# Side-chain replacements in a minibinder against a Geminigeraceae PH domain-containing protein

A helical surface that runs from nonpolar to basic residues poses a twofold chemical problem: a binder must fit the nonpolar stretch closely while offering partners to charges that would otherwise stay in water. The target here, a PH domain-containing protein from Geminigeraceae, presents such a surface to a 67-residue minibinder. All structures and changes in binding are computational predictions, unconfirmed by measurement.

Target sequence: MQLFGSGGESRELLKRHHNDAGPALTLTQVGLGQSRGYLLVREMPDGSGMRRWCVLKEDRLWLFESPDSPKPGQSIHLEEAVVSDGARWRNTEQSNSFQVRTASGRHYIMQAKSSGDANMWIRAMRQHTAKETPNQIMDKAERAIQKAELANALRLSQHASRVRRKDAIKAERPDVKATTDE

Starting binder sequence: MSRFSEGRRKAYKALKLAEFLEDSNAHYDYLVENGELDEEDDEAVEAFFDEMKAEAKELLEEFDASN

In silico complex, binder last:
């Protein structure tokens, strides 16, 4: 048993067709997302590297100044983006790095604090770069929910079997006080 | 649509629940392996799943408020 867009947008839609940036949202509006953490973010070709508190939520990576920033953050739209392992800057391989090229043509180099974190970010972001239909996303989610619920059902079934065996032992007579007031 | 169509919103909501449940299952196994959760303690096992259900509810309500 379960559980299992703003008005007045015609001019903004034209900007989004060209820009693909979307509206700015605050941390409270975005929430926790699927992944969070600091990244050094550089927009190519001329951007300086800036440390940003990043929140991956659905098909957008949101960028904030810090985990407690009150200011709305900008986002990077990941649908149809390409996330590539590794990056070079000024002809030098950057450690713990990856690249994001958006469908709109924007290009970012990002660096995590470790290679493990970089790999986590790459995998997490790539889950959202495909142009999936709502039905495909729902099918993926339903399969994952069913798998998790099966695992829980197995744990609860093992628990119920332990309880039944305890009750059966208690009910045997000679079984001493096999029956109790239950 | 400013964020998602209704179909896409429902799909991402389901995906968010899926990720939570997977993380919760991994956490259960971690607690058992480390001896922090005793599977013979019926009250503790039931409390874990009750808390998981409460947290799932809060997560989905927060999703609805944000989307």
């Amino acid at each position: 048993m379960q559980l299992f867009g703003s008005g007045g947008e015609s001019r903004e839609l034209l900007k989004r067709h060209h820009n693909d940036a979307g509206p700015a949202l605050t941390l409270t509006q975005v929430g926790l997302g699927q992944s969070r953490g600091y990244l050094l973010v550089r927009e190519m070709p001329d951007g300086s590297g800036m440390r940003r508190w990043c929140v991956l939520k659905e098909d957008r990576l949101w960028l904030f100044e810090s985990p407690d920033s009150p200011k709305p953050g900008q986002s990077i739209h990941l649908e149809e983006a390409v996330v590539s392992d590794g990056a070079r800057w000024r002809n030098t391989e950057q450690s713990n790095s990856f690249q994001v090229r958006t469908a709109s043509g924007r290009h970012y180099i990002m660096q995590a604090k470790s290679s493990g974190d970089a790999n986590m970010w790459i995998r997490a972001m790539r889950q959202h770069t495909a142009k999936e239909t709502p039905n495909q996303i729902m099918d993926k989610a339903e399969r994952a929910i069913q798998k998790a619920e099966l695992a829980n059902a197995l744990r609860l079934s093992q628990h119920a079997s332990r309880v039944r065996r305890k009750d059966a032992i208690k009910a045997e007579r000679p079984d001493v006080k096999a029956t109790t007031d239950e | 649509m400013s964020r998602f169509s209704e179909g896409r919103r429902k799909a991402y909501k389901a995906l968010k629940l899926a990720e939570f449940l997977e993380d919760s299952n991994a956490h259960y196994d971690y607690l058992v392996e480390n001896g922090e959760l005793d599977e013979e303690d019926d009250e503790a096992v039931e409390a874990f799943f009750d808390e998981m259900k409460a947290e799932a509810k809060e997560l989905l309500e927060e999703f609805d408020a944000s989307n």

Initially, the binder's first helix lies along target P134, I137, M138, A141, I145 and A148. Farther on, binder D29 and E40 form salt bridges with target R155 and K166. Every replacement is made in the binder, and each design is compared with the parent sequence, the best one so far.

## A11Y/Y12K

A11Y/Y12K underperforms in silico by a wide margin. In the parent's first helix, A11 nestles against target P134, I137 and M138, while Y12 rests on target E58 and I137. The variant cannot be placed reliably. Tyrosine may crowd the space that suits alanine, or lysine may cover I137 less well than a ring does.

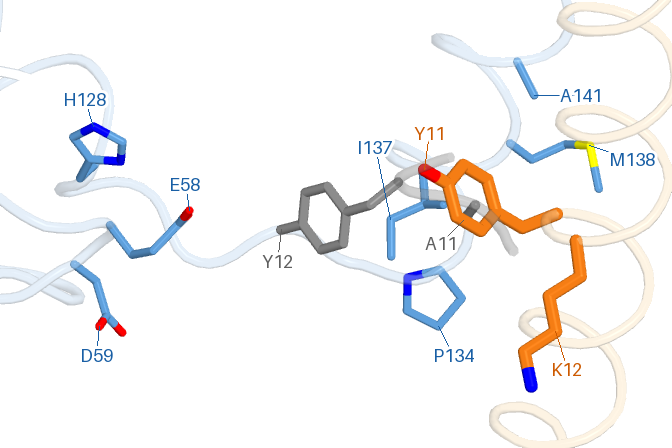
A11Y/Y12K near target E58, P134, I137 and M138, with old side chains in gray, new ones in orange and target residues in blue. Here and below, any dashes link polar atoms that lie close in one sampled model; the text counts only contacts that most of the models share.

## E40S/F49T

With E40S/F49T, predicted affinity is much lower. Binder E40, in a loop, pairs with target K166, and F49, in the second helix, lies against target N152, R155 and L156. Serine gives up the charge and threonine much of the nonpolar surface. Either loss could explain why no dependable complex emerges.

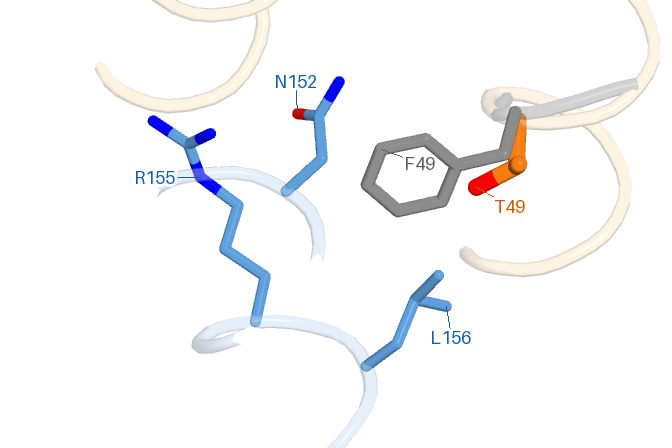
F49T overlaid on the parent's pose, beside target N152, R155 and L156.

## F63K/S66Q

F63K/S66Q comes out behind in the prediction. Both positions lie late in the second helix, where F63 only grazes target E58 and S66 has no lasting contact. Such sparse contacts do not explain the outcome, and the variant's placement is uncertain.

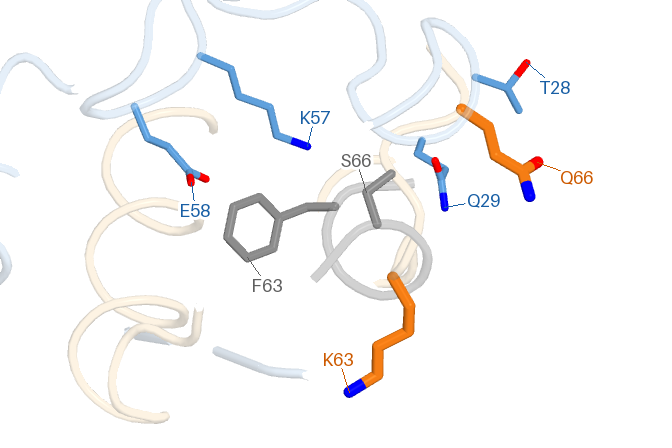
F63K/S66Q overlaid on the parent's pose, near target K57 and E58.

## A14W/F49M

The pair A14W/F49M is expected to hurt considerably. Binder A14 sits against target M138, where tryptophan may be too bulky, while methionine puts a flexible chain in place of the F49 ring beside target R155. Without a trustworthy pose, their effects cannot be separated.

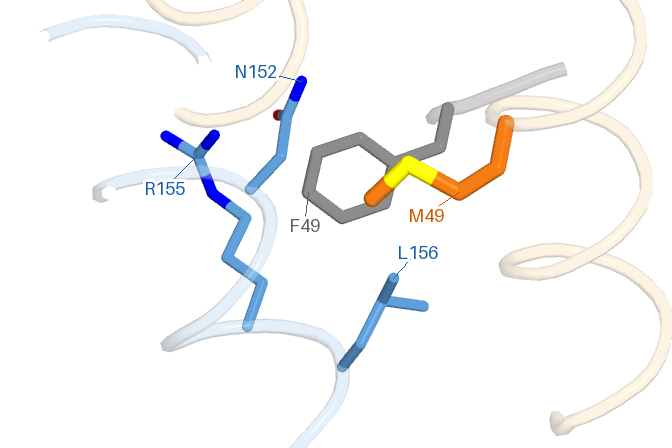
F49M with target N152, R155 and L156.

## L15M/F49D

L15M/F49D performs about as well as the parent sequence in silico and is not retained. In the first helix, L15 touches target A141, whereas M15 also reaches I137 and K140. D49 exchanges the ring's packing for a hydrogen bond to target N152.

As the binder shifts, its D42 gains a salt bridge with target R162, but its N25 no longer packs against target R155 and its D29 loses the salt bridge there. Gains and losses may cancel. In this combination, at least, position 49 need not be aromatic.

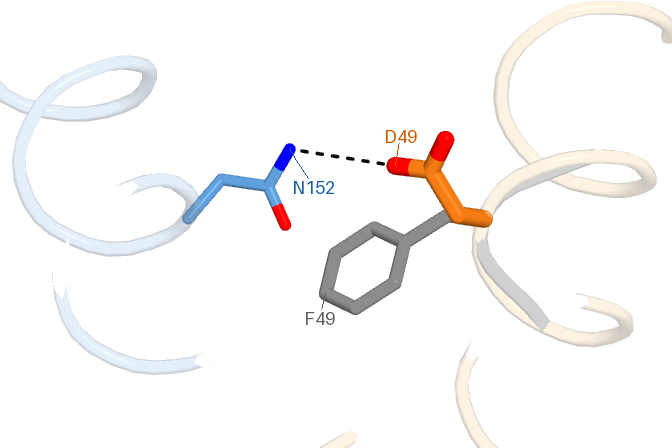
F49D beside target N152, with the parent overlaid on the new pose.

## K10R/Y28L

Predicted affinity falls sharply with K10R/Y28L. In the first helix, K10 merely brushes target M138, while Y28 lies against target R155. Arginine keeps the charge at position 10, but leucine lacks the flat face that an aromatic ring can offer an arginine. That loss may contribute, although the variant gives no reliable structure to examine.

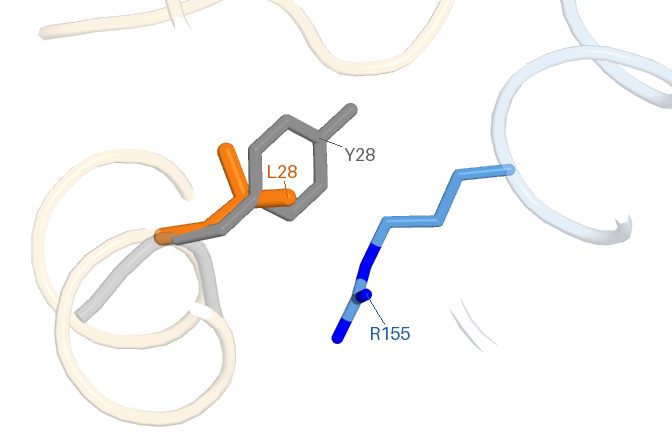
Y28L overlaid on the parent's pose, next to target R155.

## E22D/A56P

E22D/A56P comes out far behind in the prediction. Binder E22, in the first helix, scarcely meets target A144, and A56 makes no steady contact. The variant has no well-defined pose. Proline lacks a backbone amide hydrogen and may disrupt the second helix, though the shorter acid at position 22 could also matter.

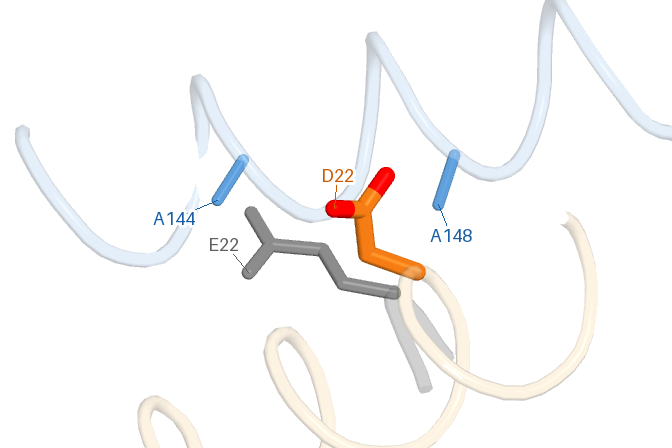
E22D overlaid on the parent's pose, near target A144 and A148.

## F4N/L21M

F4N/L21M underperforms the parent sequence in silico. Binder F4, in the N-terminal loop, rests on target E58, and L21, in the first helix, covers target I145 and A148. Asparagine removes a broad nonpolar surface and methionine adds flexibility. Either might loosen the fit, but the new contacts remain unresolved.

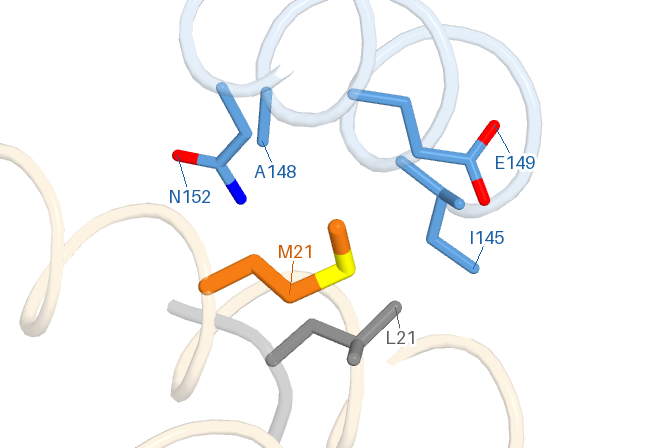
L21M among target I145, A148, E149 and N152.

## L21V/F49L

For L21V/F49L, predicted affinity is far lower. Both side chains stay hydrophobic but shrink, and no convincing complex results. Valine may fall short of target I145 and A148 and is less suited to a helix, while leucine may fit differently against target N152, R155 and L156.

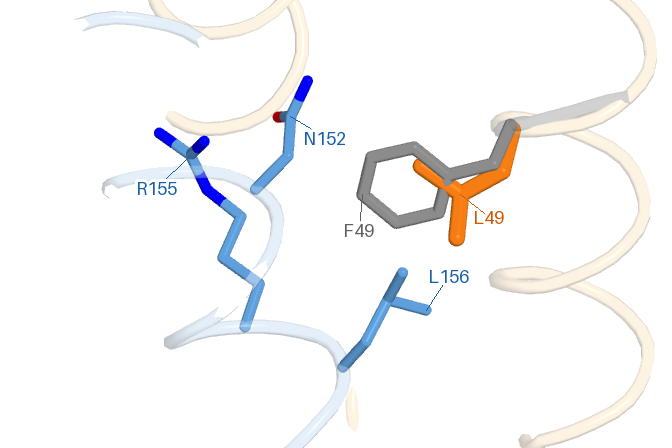
F49L overlaid on the parent's pose, beside target N152, R155 and L156.

## L17V/E39S

L17V/E39S is expected to hurt substantially, and its binding mode is unclear. In the parent, L17 extends from the first helix to target I145, while loop residue E39 skims target H159 and R162. A β-branched valine could strain the helix, and serine removes a negative charge near a basic patch.

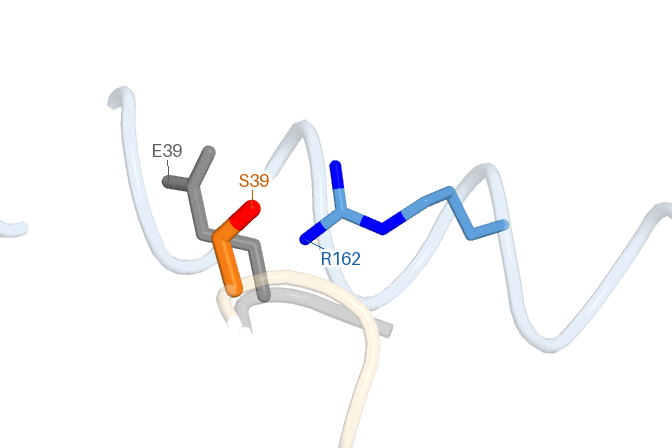
E39S overlaid on the parent's pose, near target R162.

## G7A/V45H

G7A/V45H leaves predicted affinity essentially unchanged. Binder G7, in the first helix, and V45, in the second, hardly reach target P134 and H159, respectively. The larger A7 and H45 settle against those residues as the pose shifts. The added packing brings no evident benefit, and the parent sequence stays.

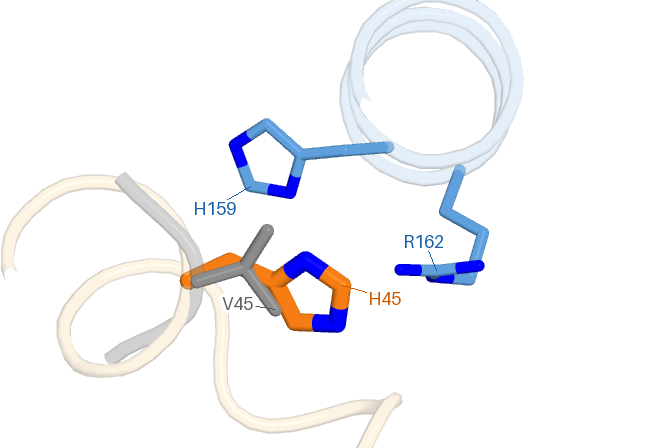
V45H near target H159 and R162, with the parent overlaid on the new pose.

## M1W/F63L

M1W/F63L falls well behind in the prediction and yields no reliable pose. Binder M1 has no persistent contact at the chain's start, and F63 is only marginally in touch with target E58. The interface offers no explanation, though F63 might matter to the binder's own fold.

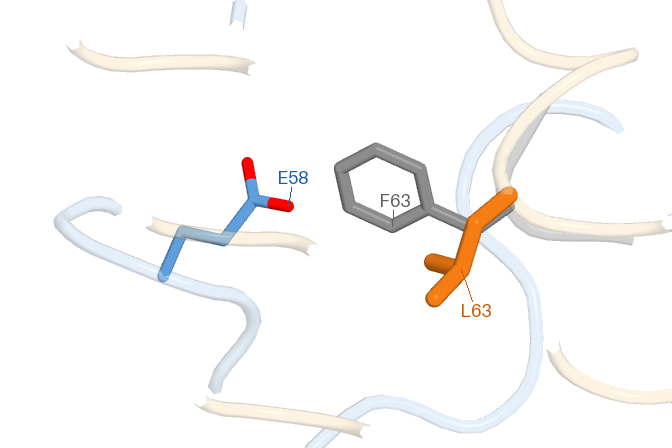
F63L overlaid on the parent's pose, near target E58.

## K10R/D42E

K10R/D42E strongly underperforms in silico, although both charges are conserved. Early in the second helix, D42 rests against target H159 and hydrogen-bonds to it, a geometry that the longer glutamate could upset. However, the variant's placement is uncertain, and K10R, near target M138, also appears in the similarly poor K10R/Y28L design, so it may be responsible.

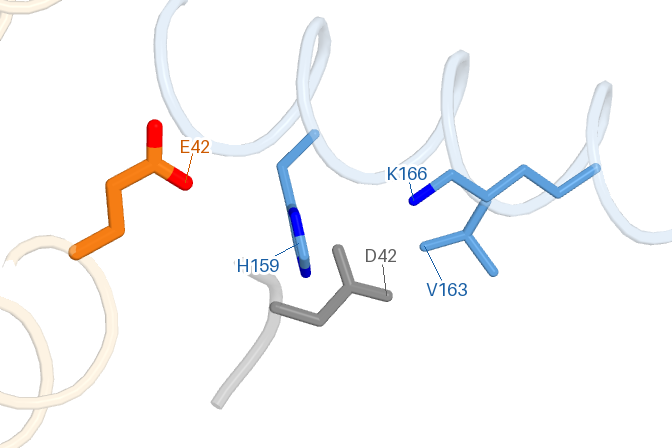
D42E overlaid on the parent's pose, with target H159, V163 and K166.

## L17M/E55I

With L17M/E55I, predicted affinity is far higher, and this design becomes the parent sequence. E55, in the second helix, has no steady target contact, but I55 packs against target R11, L14 and K15. Isoleucine plausibly suits this patch because it can meet both the leucine and the aliphatic stems of the basic residues. M17, by contrast, gives up the contact that L17 makes with target I145.

The binder also repositions. Its L21 leaves target I145 and A148, and its F49 leaves target N152. Binder L15 gains target I137 and K140, while binder R8 approaches the like charge of target K131. The new patch at I55 is the likeliest source of the gain, but M17 may help permit the shift.

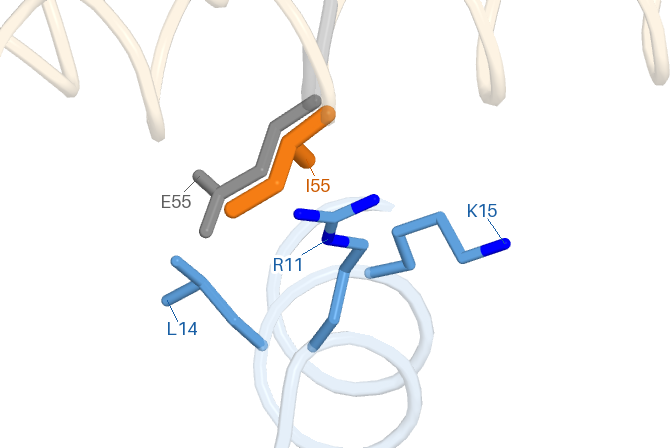
E55I against target R11, L14 and K15, with the previous parent overlaid on the new pose.

## D23V/F49Y

D23V/F49Y comes out behind the new parent sequence in the prediction. In the first helix, D23 packs against target H18 and P23 and hydrogen-bonds to H18 and the A24 backbone. V23 touches P23 and A24 but cannot make those bonds. Y49 trades the packing of F49 on target R155 for a hydrogen bond.

Elsewhere, binder E22 gains a salt bridge with target K147, binder R8 and L59 gain packing on target K131 and H18, and binder E58 and E62 move clear of the like-charged target E12. The result suggests that the lost interactions outweigh these gains.

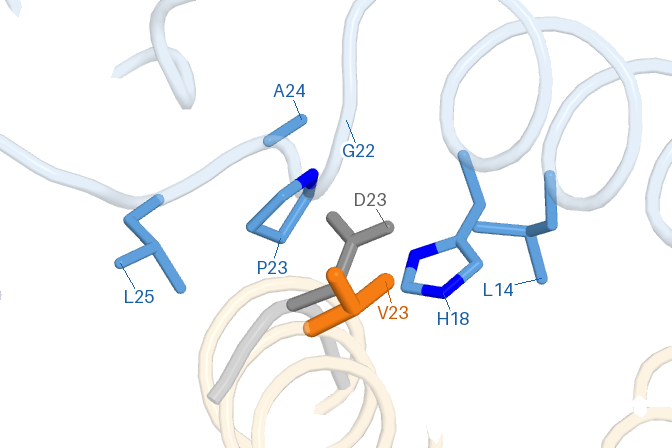
D23V among target H18, P23, A24 and L25.

## E22S/E51S

E22S/E51S is expected to hurt greatly. In this parent, binder E22 lies against target L25 and A144 and makes a backbone hydrogen bond with target Q29, while E51, in the second helix, forms a salt bridge with target R11. Serine has neither glutamate's reach nor its charge, which may explain the absence of a credible pose.

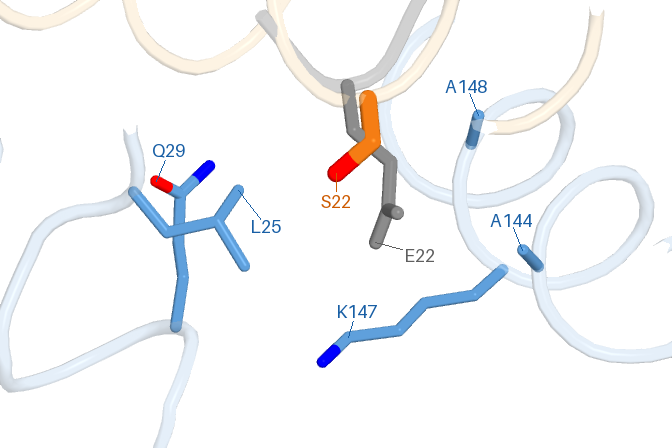
E22S near target L25, Q29, A144 and K147.

## A18G/A54E

A18G/A54E outperforms the parent sequence in silico and is carried forward. In the first helix, A18 packs against target A141, A144 and I145, which G18 only grazes. In the second, E54 remains as marginal to target R11 as A54.

Elsewhere, binder R8 gains packing on target I137, and binder E22 forms a salt bridge with target K147. Removing a methyl group may let the helix settle differently, and E54 may attract R11 from a distance, but neither replacement is tested alone.

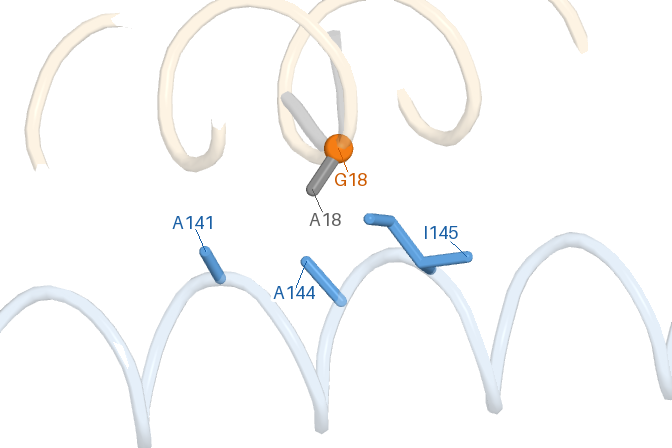
A18G facing target A141, A144 and I145.

## The L17M/A18G/A54E/E55I binder

The best design overall carries L17M/A18G/A54E/E55I. Its modelled interface is well defined, and its predicted affinity is far higher than that of the starting binder.

Final binder sequence: MSRFSEGRRKAYKALKMGEFLEDSNAHYDYLVENGELDEEDDEAVEAFFDEMKEIAKELLEEFDASN

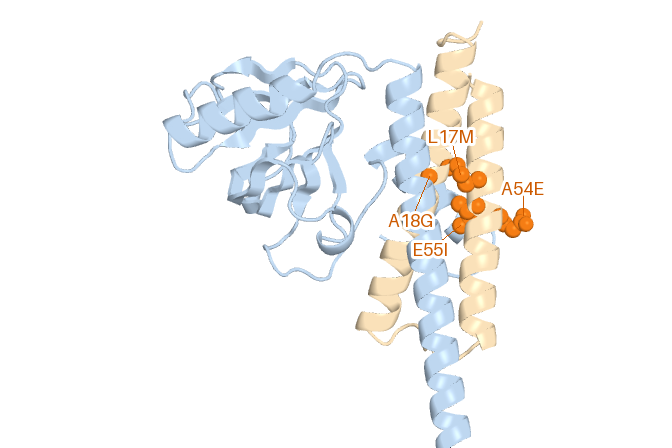
The final complex, with the target in pale blue, the binder in pale orange and side chains that differ from the start as orange spheres.

The predictions favor a binder that engages both the target's long helix and its N-terminal region. Because the replacements come in pairs, preferences at single positions remain inferences. Along the long helix, small binder residues A11 and A14 and larger Y12 and L15 cover target P134, I137, M138 and A141, with glycine accommodated at position 18. Binder R8 and Y12 also make polar contacts with target E79. Farther along, binder Y28 and F49 meet target R155, while acidic E22, E40 and D42 partner target K147, R162/K166 and H159, respectively.

At the N-terminal region, the favored arrangement is a hydrophobic side chain at binder position 55 against target R11, L14 and K15. Around it, binder E51, E58 and E62 pair with the charges of R11 and K15, and binder D23 hydrogen-bonds to target H18.

The predictions caution against bulky rings at binder positions 11 and 14, proline within the second helix, and uncharged replacements at positions 22, 23, 40 and 51. Even conservative changes such as K10R and D42E occur in poor designs, and added contacts alone do not ensure higher predicted affinity.